Designing a minibinder against MreC

The target is the rod shape-determining protein MreC from Muribaculaceae.

Target sequence: LTRYQFLIAHVINNSINHSHNYITIEKGRLDGVHPEMGVIDQNGIVGIVNVVGDHTARLISVLNPYLRLSCKVKGEDQVGSLVWDGRDPGEAILEELPKHAKFVKGDTIVTSGYSSVFPEGVPVGTILSGSRDREDNFYTLRIKLFTDFSTLSTVRVIRDKMKDELKTVEKELEIKNVN

Starting binder, 63 residues: MSEKERQKYIEDLKDLVEELIEAMEQGDLEEIELASADIKLVLKAFKRRVRRDRGEDPKGDLF

Structure prediction before any mutation:
């Protein structure tokens, strides 16, 4: 009946003070957790499932500079790349937003739904400031994240029933994808 | 990409390969999985940056 299910999980390890941060949760393969599932809390995005054990999983945190998420200004179509610059655990950067995007300070950033890791419209944060890259005609925006990573305790792992069905078909066909 | 940026990717990769080798020497399957996954993430980020520098649309490489 519904496309998305949510698995509630406790955070058992979390870092915010490293150059590359990871989160460990107390749910794993036997609970229905698989790689590339999006993870949120009550405030917004948290990370993406990366490595899965039987009863635990490690997430790539939004506070990992190698994680790039497809995000947009709420109500707009133009998509940018959300990335943490390694500095403030309360802020991130939305890069490569095309010049025709419309926004003002304080506007909400949400997930775009582009990659199917997150549903469209998951809260990310609000626009603090922006600048334009003159060479590429893209905006770069500094974002105040809604998620408070310093107090992270309970998260929800997003299970996309449609994505799970597609993965089952691909596994049976032994199709290997290179990302 | 600047030489400083390229060196950052290479340094991170070297650290991860060392972690992978150590995990292999110990037969630690969990640590092998962790290091392998981290290597994939660094490589994905590097490839995206190269495509960006070539003027290609990198949105296909986002999560």
């Amino acid at each position: 009946l519904t496309r998305y299910q949510f698995l509630i999980a406790h955070v058992i390890n979390n870092s915010i003070n490293h150059s590359h941060n990871y989160i460990t949760i107390e749910k794993g393969r036997l609970d229905g957790v698989h790689p590339e599932m999006g993870v949120i809390d009550q405030n917004g995005i948290v990370g993406i499932v990366n490595v899965v054990g039987d009863h635990t999983a490690r997430l790539i945190s939004v506070l990992n500079p190698y994680l790039r998420l497809s995000c947009k200004v709420k109500g707009e179509d133009q998509v940018g790349s959300l990335v943490w610059d390694g500095r403030d655990p309360g802020e991130a950067i939305l890069e490569e937003l095309p010049k025709h995007a419309k926004f003002v300070k304080g506007d909400t950033i949400v997930t775009s739904g582009y990659s199917s890791v997150f549903p469209e419209g998951v809260p990310v944060g609000t626009i603090l400031s922006g600048s334009r890259d003159r060479e590429d005609n893209f905006y770069t925006l500094r974002i105040k994240l809604f998620t408070d990573f310093s107090t992270l305790s309970t998260v929800r792992v997003i299970r996309d029933k449609m994505k799970d069905e597609l993965k089952t078909v691909e596994k049976e066909l032994e199709i290997k994808n290179v990302n | 990409m600047s030489e400083k940026e390229r060196q950052k990717y290479i340094e991170d990769l070297k650290d991860l390969v060392e972690e992978l080798i150590e995990a292999m020497e110990q037969g630690d399957l969990e640590e092998i999985e962790l290091a392998s996954a981290d290597i994939k993430l660094v490589l994905k980020a590097f490839k995206r940056r190269v495509r960006r520098d070539r003027g290609e649309d990198p949105k296909g490489d986002l999560f």

All structures and outcomes here are computed predictions, and no binding has been measured in an experiment.

1. What does V42->I, in the binder's second helix, do to the starting design? The modelled interface is essentially unchanged. Valine rests against Y66, in a target loop, and isoleucine does the same. Both are branched and nonpolar, and the extra carbon finds no new partner. The starting design remains the current lead.

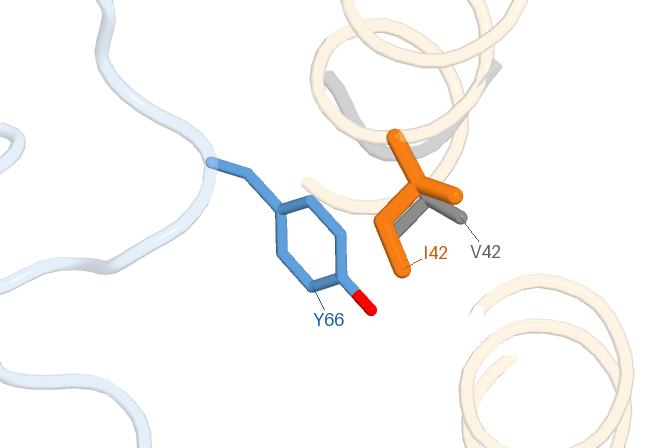
V42->I beside target Y66, with the old side chain in gray, the new one in orange and target residues in blue. Here and below, any dashes link polar atoms that lie close in one sampled model; some don't hold up in repeat predictions, and the text doesn't count them.

2. How does L34->Y, earlier in the same helix, fare? It comes out ahead in the prediction. Tyrosine lies against the same target strand residues as leucine did, V51 and R58, and binder D38 now also packs against target Y22. A broad aromatic ring can cover a valine and lie along an arginine side chain, so a better fit to this partly polar surface is a plausible reason. The design with Y34 becomes the current lead.

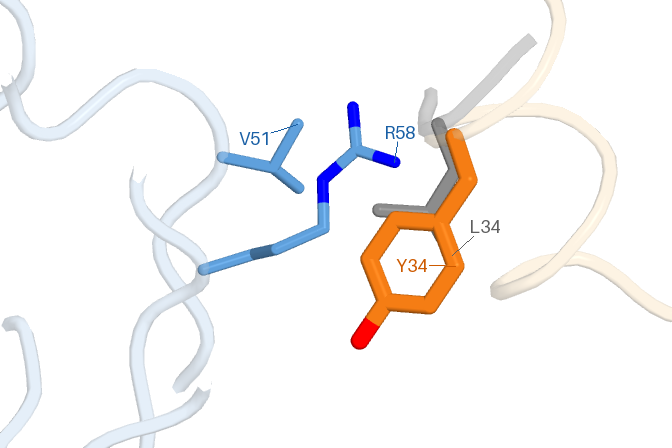
L34->Y with target V51 and R58.

3. With Y34 in place, what comes of V42->I? The prediction shows no real difference. Either side chain again touches only target Y66, which suggests that valine already supplies what this contact needs. The current lead keeps V42.

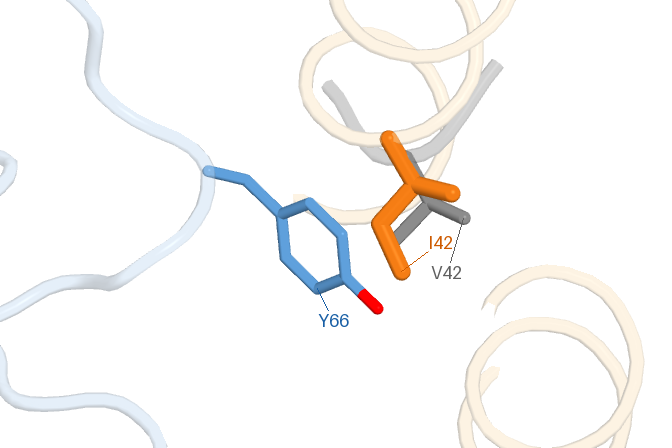
V42->I next to target Y66.

4. What happens with L62->E, in the loop at the binder's C-terminal end? The modelled interface deteriorates. In the current lead, L62 packs against target R68 and shares a backbone hydrogen bond with it. Glutamate keeps that bond but loses the packing, and it forms no salt bridge with the arginine despite their opposite charges. Binder D57 also ends up near target E96, placing negative charges together. The lost nonpolar contact and this repulsion may both contribute, and L62 stays.

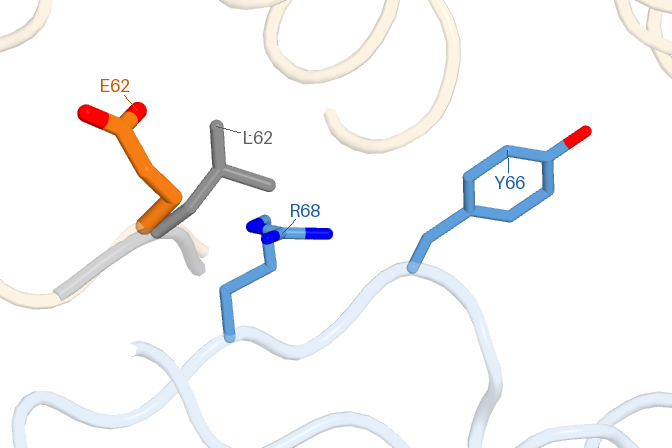
L62->E with target Y66 and R68.

5. Back in the second helix, what is the effect of R48->Y? The modelled interface improves. The binder's arginine made a salt bridge with target E96, but it also pressed against the positively charged target R68. Tyrosine gives up the salt bridge and packs against R68 and target S81 without bringing a charge of its own.

Elsewhere, binder R52 gains a salt bridge with target E95, though it now lies near R68 itself. The backbone of binder F63 gains a hydrogen bond to target S70, while binder D38 loses its packing on target Y22. With so much shifting the cause is uncertain, but a neutral ring probably suits the surface of R68 better than another arginine does. Y48 joins Y34 in the current lead.

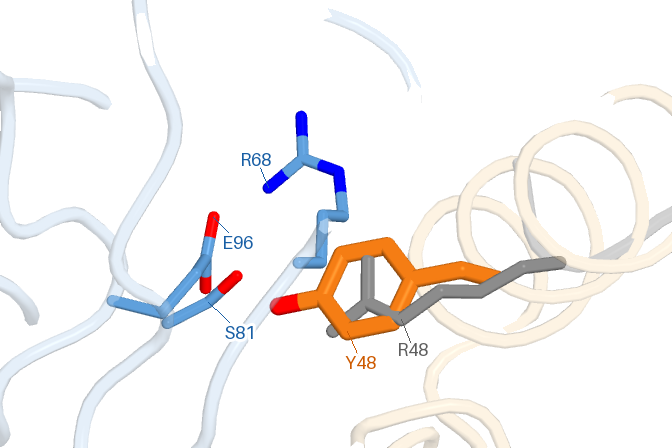
R48->Y with target R68, S81 and E96.

6. One helical turn along, how does R52->K compare? It finishes about level with the current lead. Arginine forms salt bridges with target E95 and E96 while sitting close to target R68. Lysine keeps the packing and salt bridge with E96, but loses both the link to E95 and the unfavorable approach to R68. The lost attraction and the relieved repulsion may roughly cancel. R52 is retained.

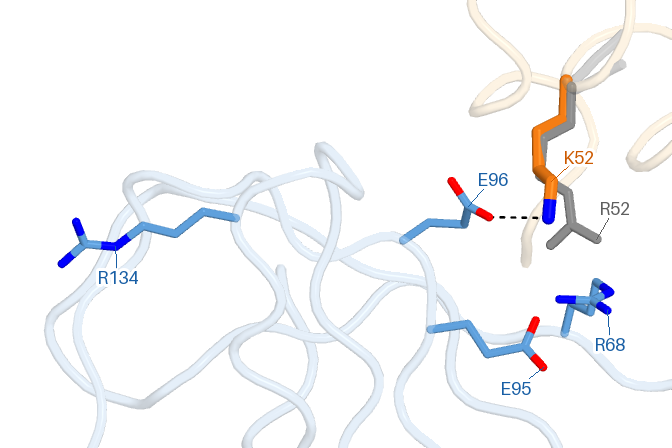
R52->K with target R68, E95, E96 and R134.

7. Does R49->H, also in the second helix, change anything? The modelled interface neither improves nor deteriorates appreciably. The binder's arginine only grazes target R68, whereas histidine makes a hydrogen bond to it. A hydrogen bond at the edge of an interface competes with water, which may be why this one adds so little. The substitution is not carried forward.

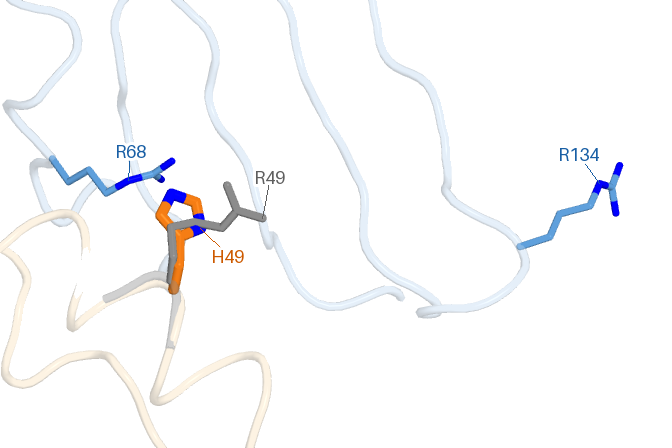
R49->H with target R68 and R134.

8. What about E33->L, near the start of that helix? The predicted outcome is much the same as for the current lead. Leucine, like glutamate, merely brushes target V51, so the nonpolar side chain finds little to cover. In the binder's terminal loop, K59 trades its packing on target Y114 for a hydrogen bond to the backbone of target V79, and F63 loses a hydrogen bond to target S70. These shifts have no clear net effect, and E33 stays.

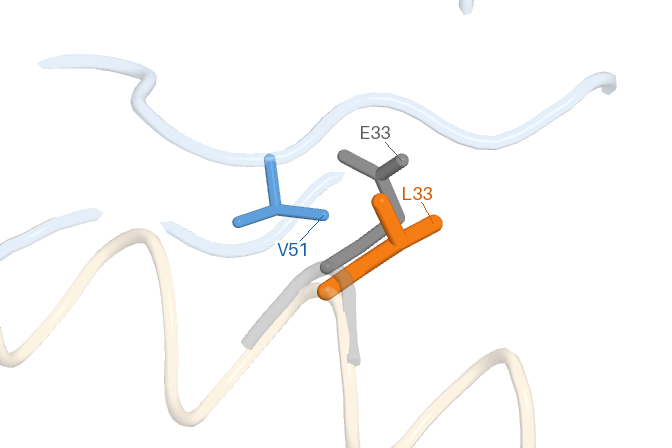
E33->L beside target V51.

9. Where does D38->L, in the middle of the second helix, leave the design? It comes out behind in the prediction. Aspartate makes a hydrogen bond to target Y22 and a salt bridge with target R58. Leucine can make neither and leans on target H20 instead. Other binder residues pick up contacts: E31 pairs with R58, E33 packs against target V51, and Y34 reaches Y22. These apparently fail to replace a carboxylate placed where it can serve both the tyrosine and the arginine. The current lead keeps D38.

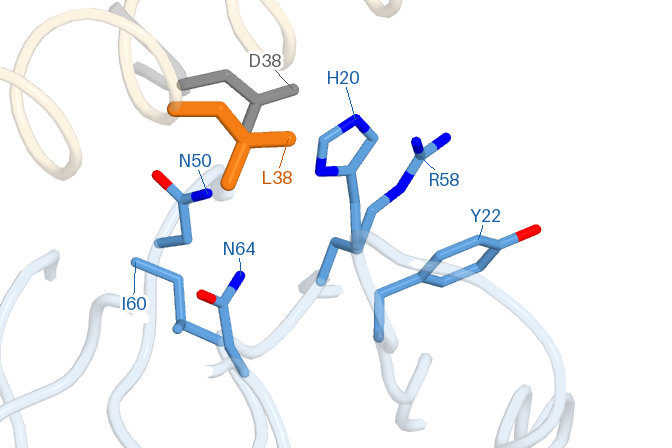
D38->L with target H20, Y22, N50, R58, I60 and N64.

10. What follows from reversing a binder charge with E33->K? The modelled interface holds steady. Where glutamate hardly reached target V51, lysine lies against it and makes a hydrogen bond to the backbone of target V52. The added contacts bring no clear benefit. Since acidic, nonpolar and basic side chains all fare alike here, position 33 seems peripheral. The current lead is unchanged.

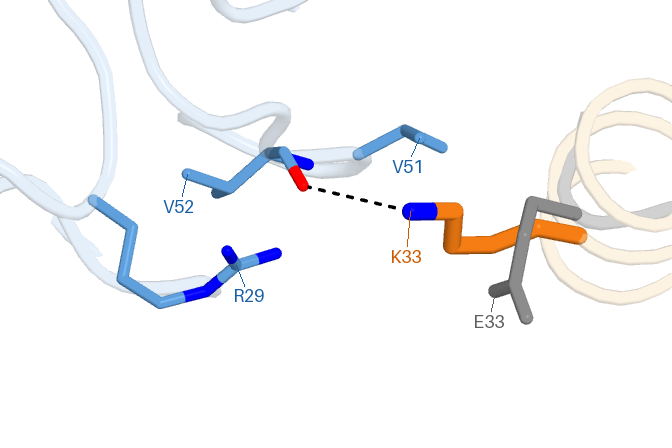
E33->K with target R29, V51 and V52.

11. How does the design respond to A37->L in the second helix? It comes out far behind in the prediction. Alanine sits just within reach of target N50, V51 and R58. Leucine packs against N50 and V51, and binder Y48 gains a hydrogen bond to target E96, so the contacts alone do not explain the drop. One possibility is that the helix lies close to the target's strands here, and a bulky side chain disturbs how it settles. A37 is kept.

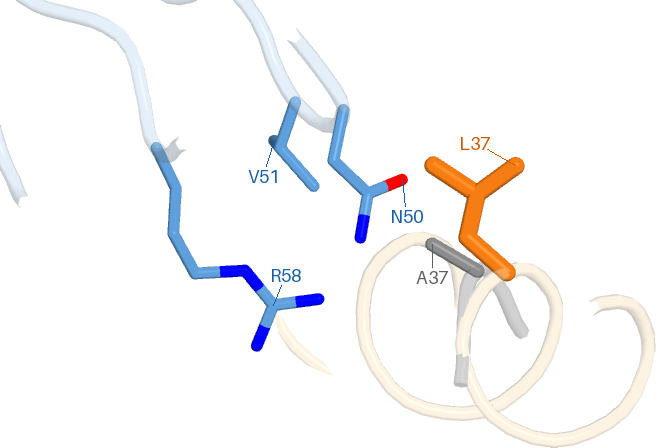
A37->L with target N50, V51 and R58.

12. In the binder's terminal loop, what does G60->S do? The prediction hardly moves. Neither glycine nor serine makes lasting contact with the target. Serine allows fewer backbone shapes than glycine, but the loop appears to accept it. The current lead retains G60.

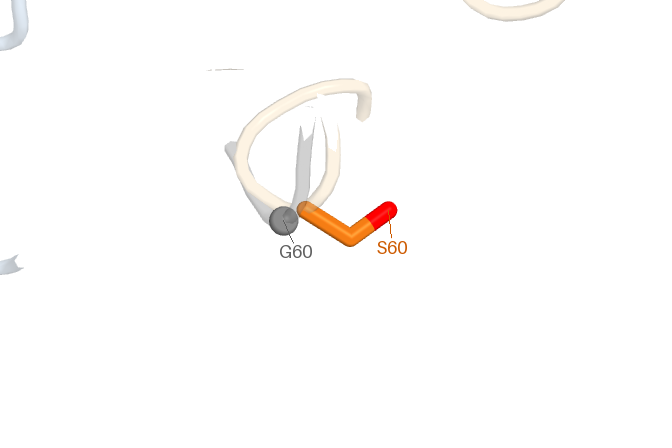
G60->S, with no target residue near enough to be drawn.

13. What is the result of putting a small polar residue in the second helix with D38->S? The modelled interface deteriorates. Serine loses aspartate's hydrogen bond to target Y22 and salt bridge with target R58, and holds no steady contact of its own. Binder E31 again pairs with R58, while binder Y48 moves from target S81 to pack against and hydrogen bond with target E96. Both leucine and serine fall short at position 38, which suggests that the site needs aspartate's charge and reach, and that polarity alone is insufficient. D38 stays.

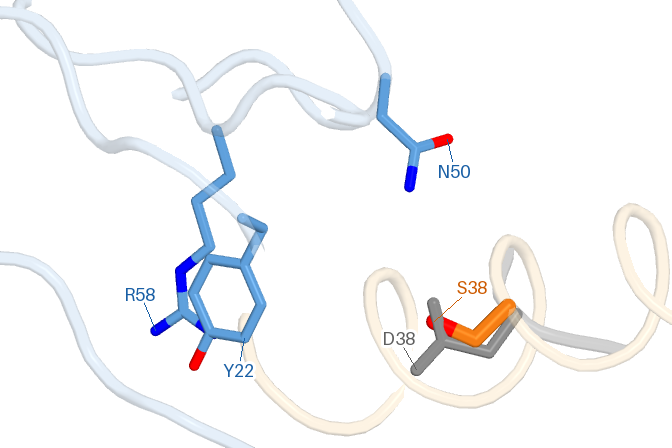
D38->S with target Y22, N50 and R58.

14. How does the binder fare with R49->Q? It comes out neither ahead nor behind in the prediction. Glutamine removes a positive charge near target R68, but like arginine it only skims that residue. Together with the histidine result, this suggests that position 49 has little influence on the interface. R49 remains in the current lead.

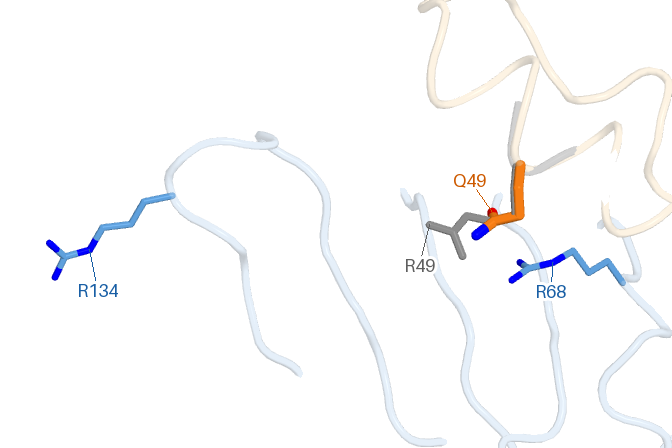
R49->Q with target R68 and R134.

15. What does D61->L, in the terminal loop, bring? The modelled interface improves. Neither aspartate nor leucine has a steady contact with the target, so direct contacts give no explanation. Binder Y48 leaves target S81 to pack against and hydrogen bond with target E96, but the same shift accompanied D38->S, which came out behind. Removing a negative charge, or changing the shape the loop prefers, might help position neighboring L62 and F63, though that is conjecture. L61 joins Y34 and Y48 in the current lead.

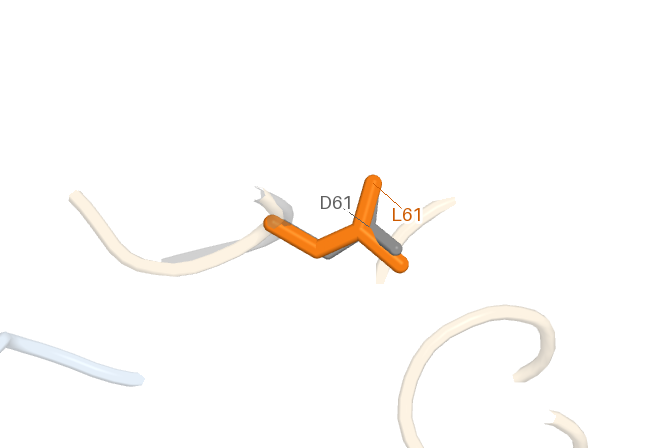
D61->L, with no target residue close enough to be shown.

16. What happens at the binder's C-terminal residue with F63->Y? The modelled interface is about as good as before. Both rings sit among target E36, I48, L67 and V117, and both residues share a backbone hydrogen bond with target R68. With tyrosine, the hydrogen bonding to target S70 is lost, and the residue's backbone bonds to target S115 instead. The site seems to tolerate the added hydroxyl without rewarding it, and F63 is kept.

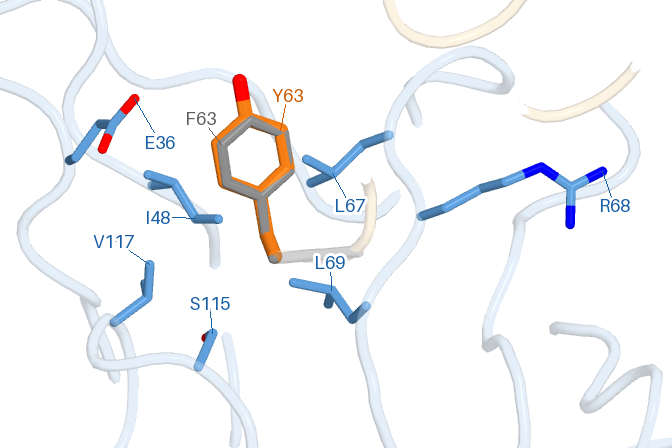
F63->Y with target E36, I48, L67, R68, L69, S115 and V117.

The best design overall is the one from step 15, carrying L34->Y + R48->Y + D61->L. It comes out far ahead of the starting design in the prediction, and its interface is modelled with confidence.

Final sequence: MSEKERQKYIEDLKDLVEELIEAMEQGDLEEIEYASADIKLVLKAFKYRVRRDRGEDPKGLLF

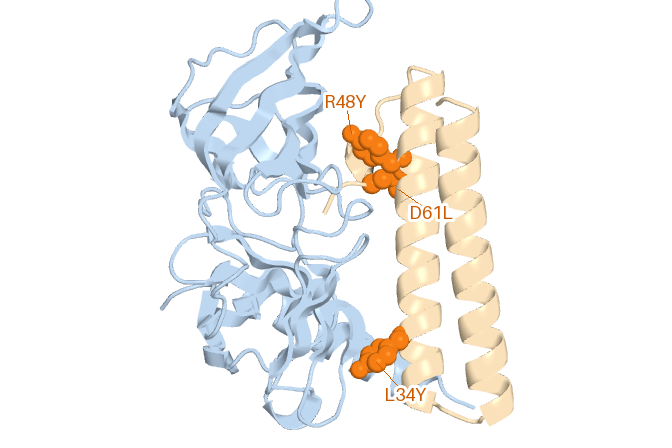
The final complex, with the target in pale blue, the binder in pale orange and the side chains that differ from the start as orange spheres.

What does MreC want from a binder? Along the target's strands, the predictions favor an aromatic residue at binder position 34 against V51 and R58, a small one at 37, and aspartate at 38 to engage Y22 and R58. Target Y66 is surrounded by binder Y9, D12, L41, V42 and A45, with D12 making hydrogen bonds to it and to target H20. Of that group only position 42 was varied, and valine and isoleucine serve equally well.

Near target R68 and E96, the predictions favor tyrosine over arginine at binder position 48, while either arginine or lysine at 52 can pair with E96. The terminal loop does well with leucine at 62 against target R68, S70 and S81, and with an aromatic ring at 63 among target I48, L67 and V117, its backbone bonded to that of R68. Leucine is preferred to aspartate at 61, apparently for an indirect reason.

The predictions argue most strongly against a bulky residue such as leucine at binder position 37, and also against losing the carboxylate at 38 or placing glutamate at 62. Positions 33, 49 and 60 tolerate the substitutions tried, and extra contacts at 33 and 49 bring no clear predicted gain.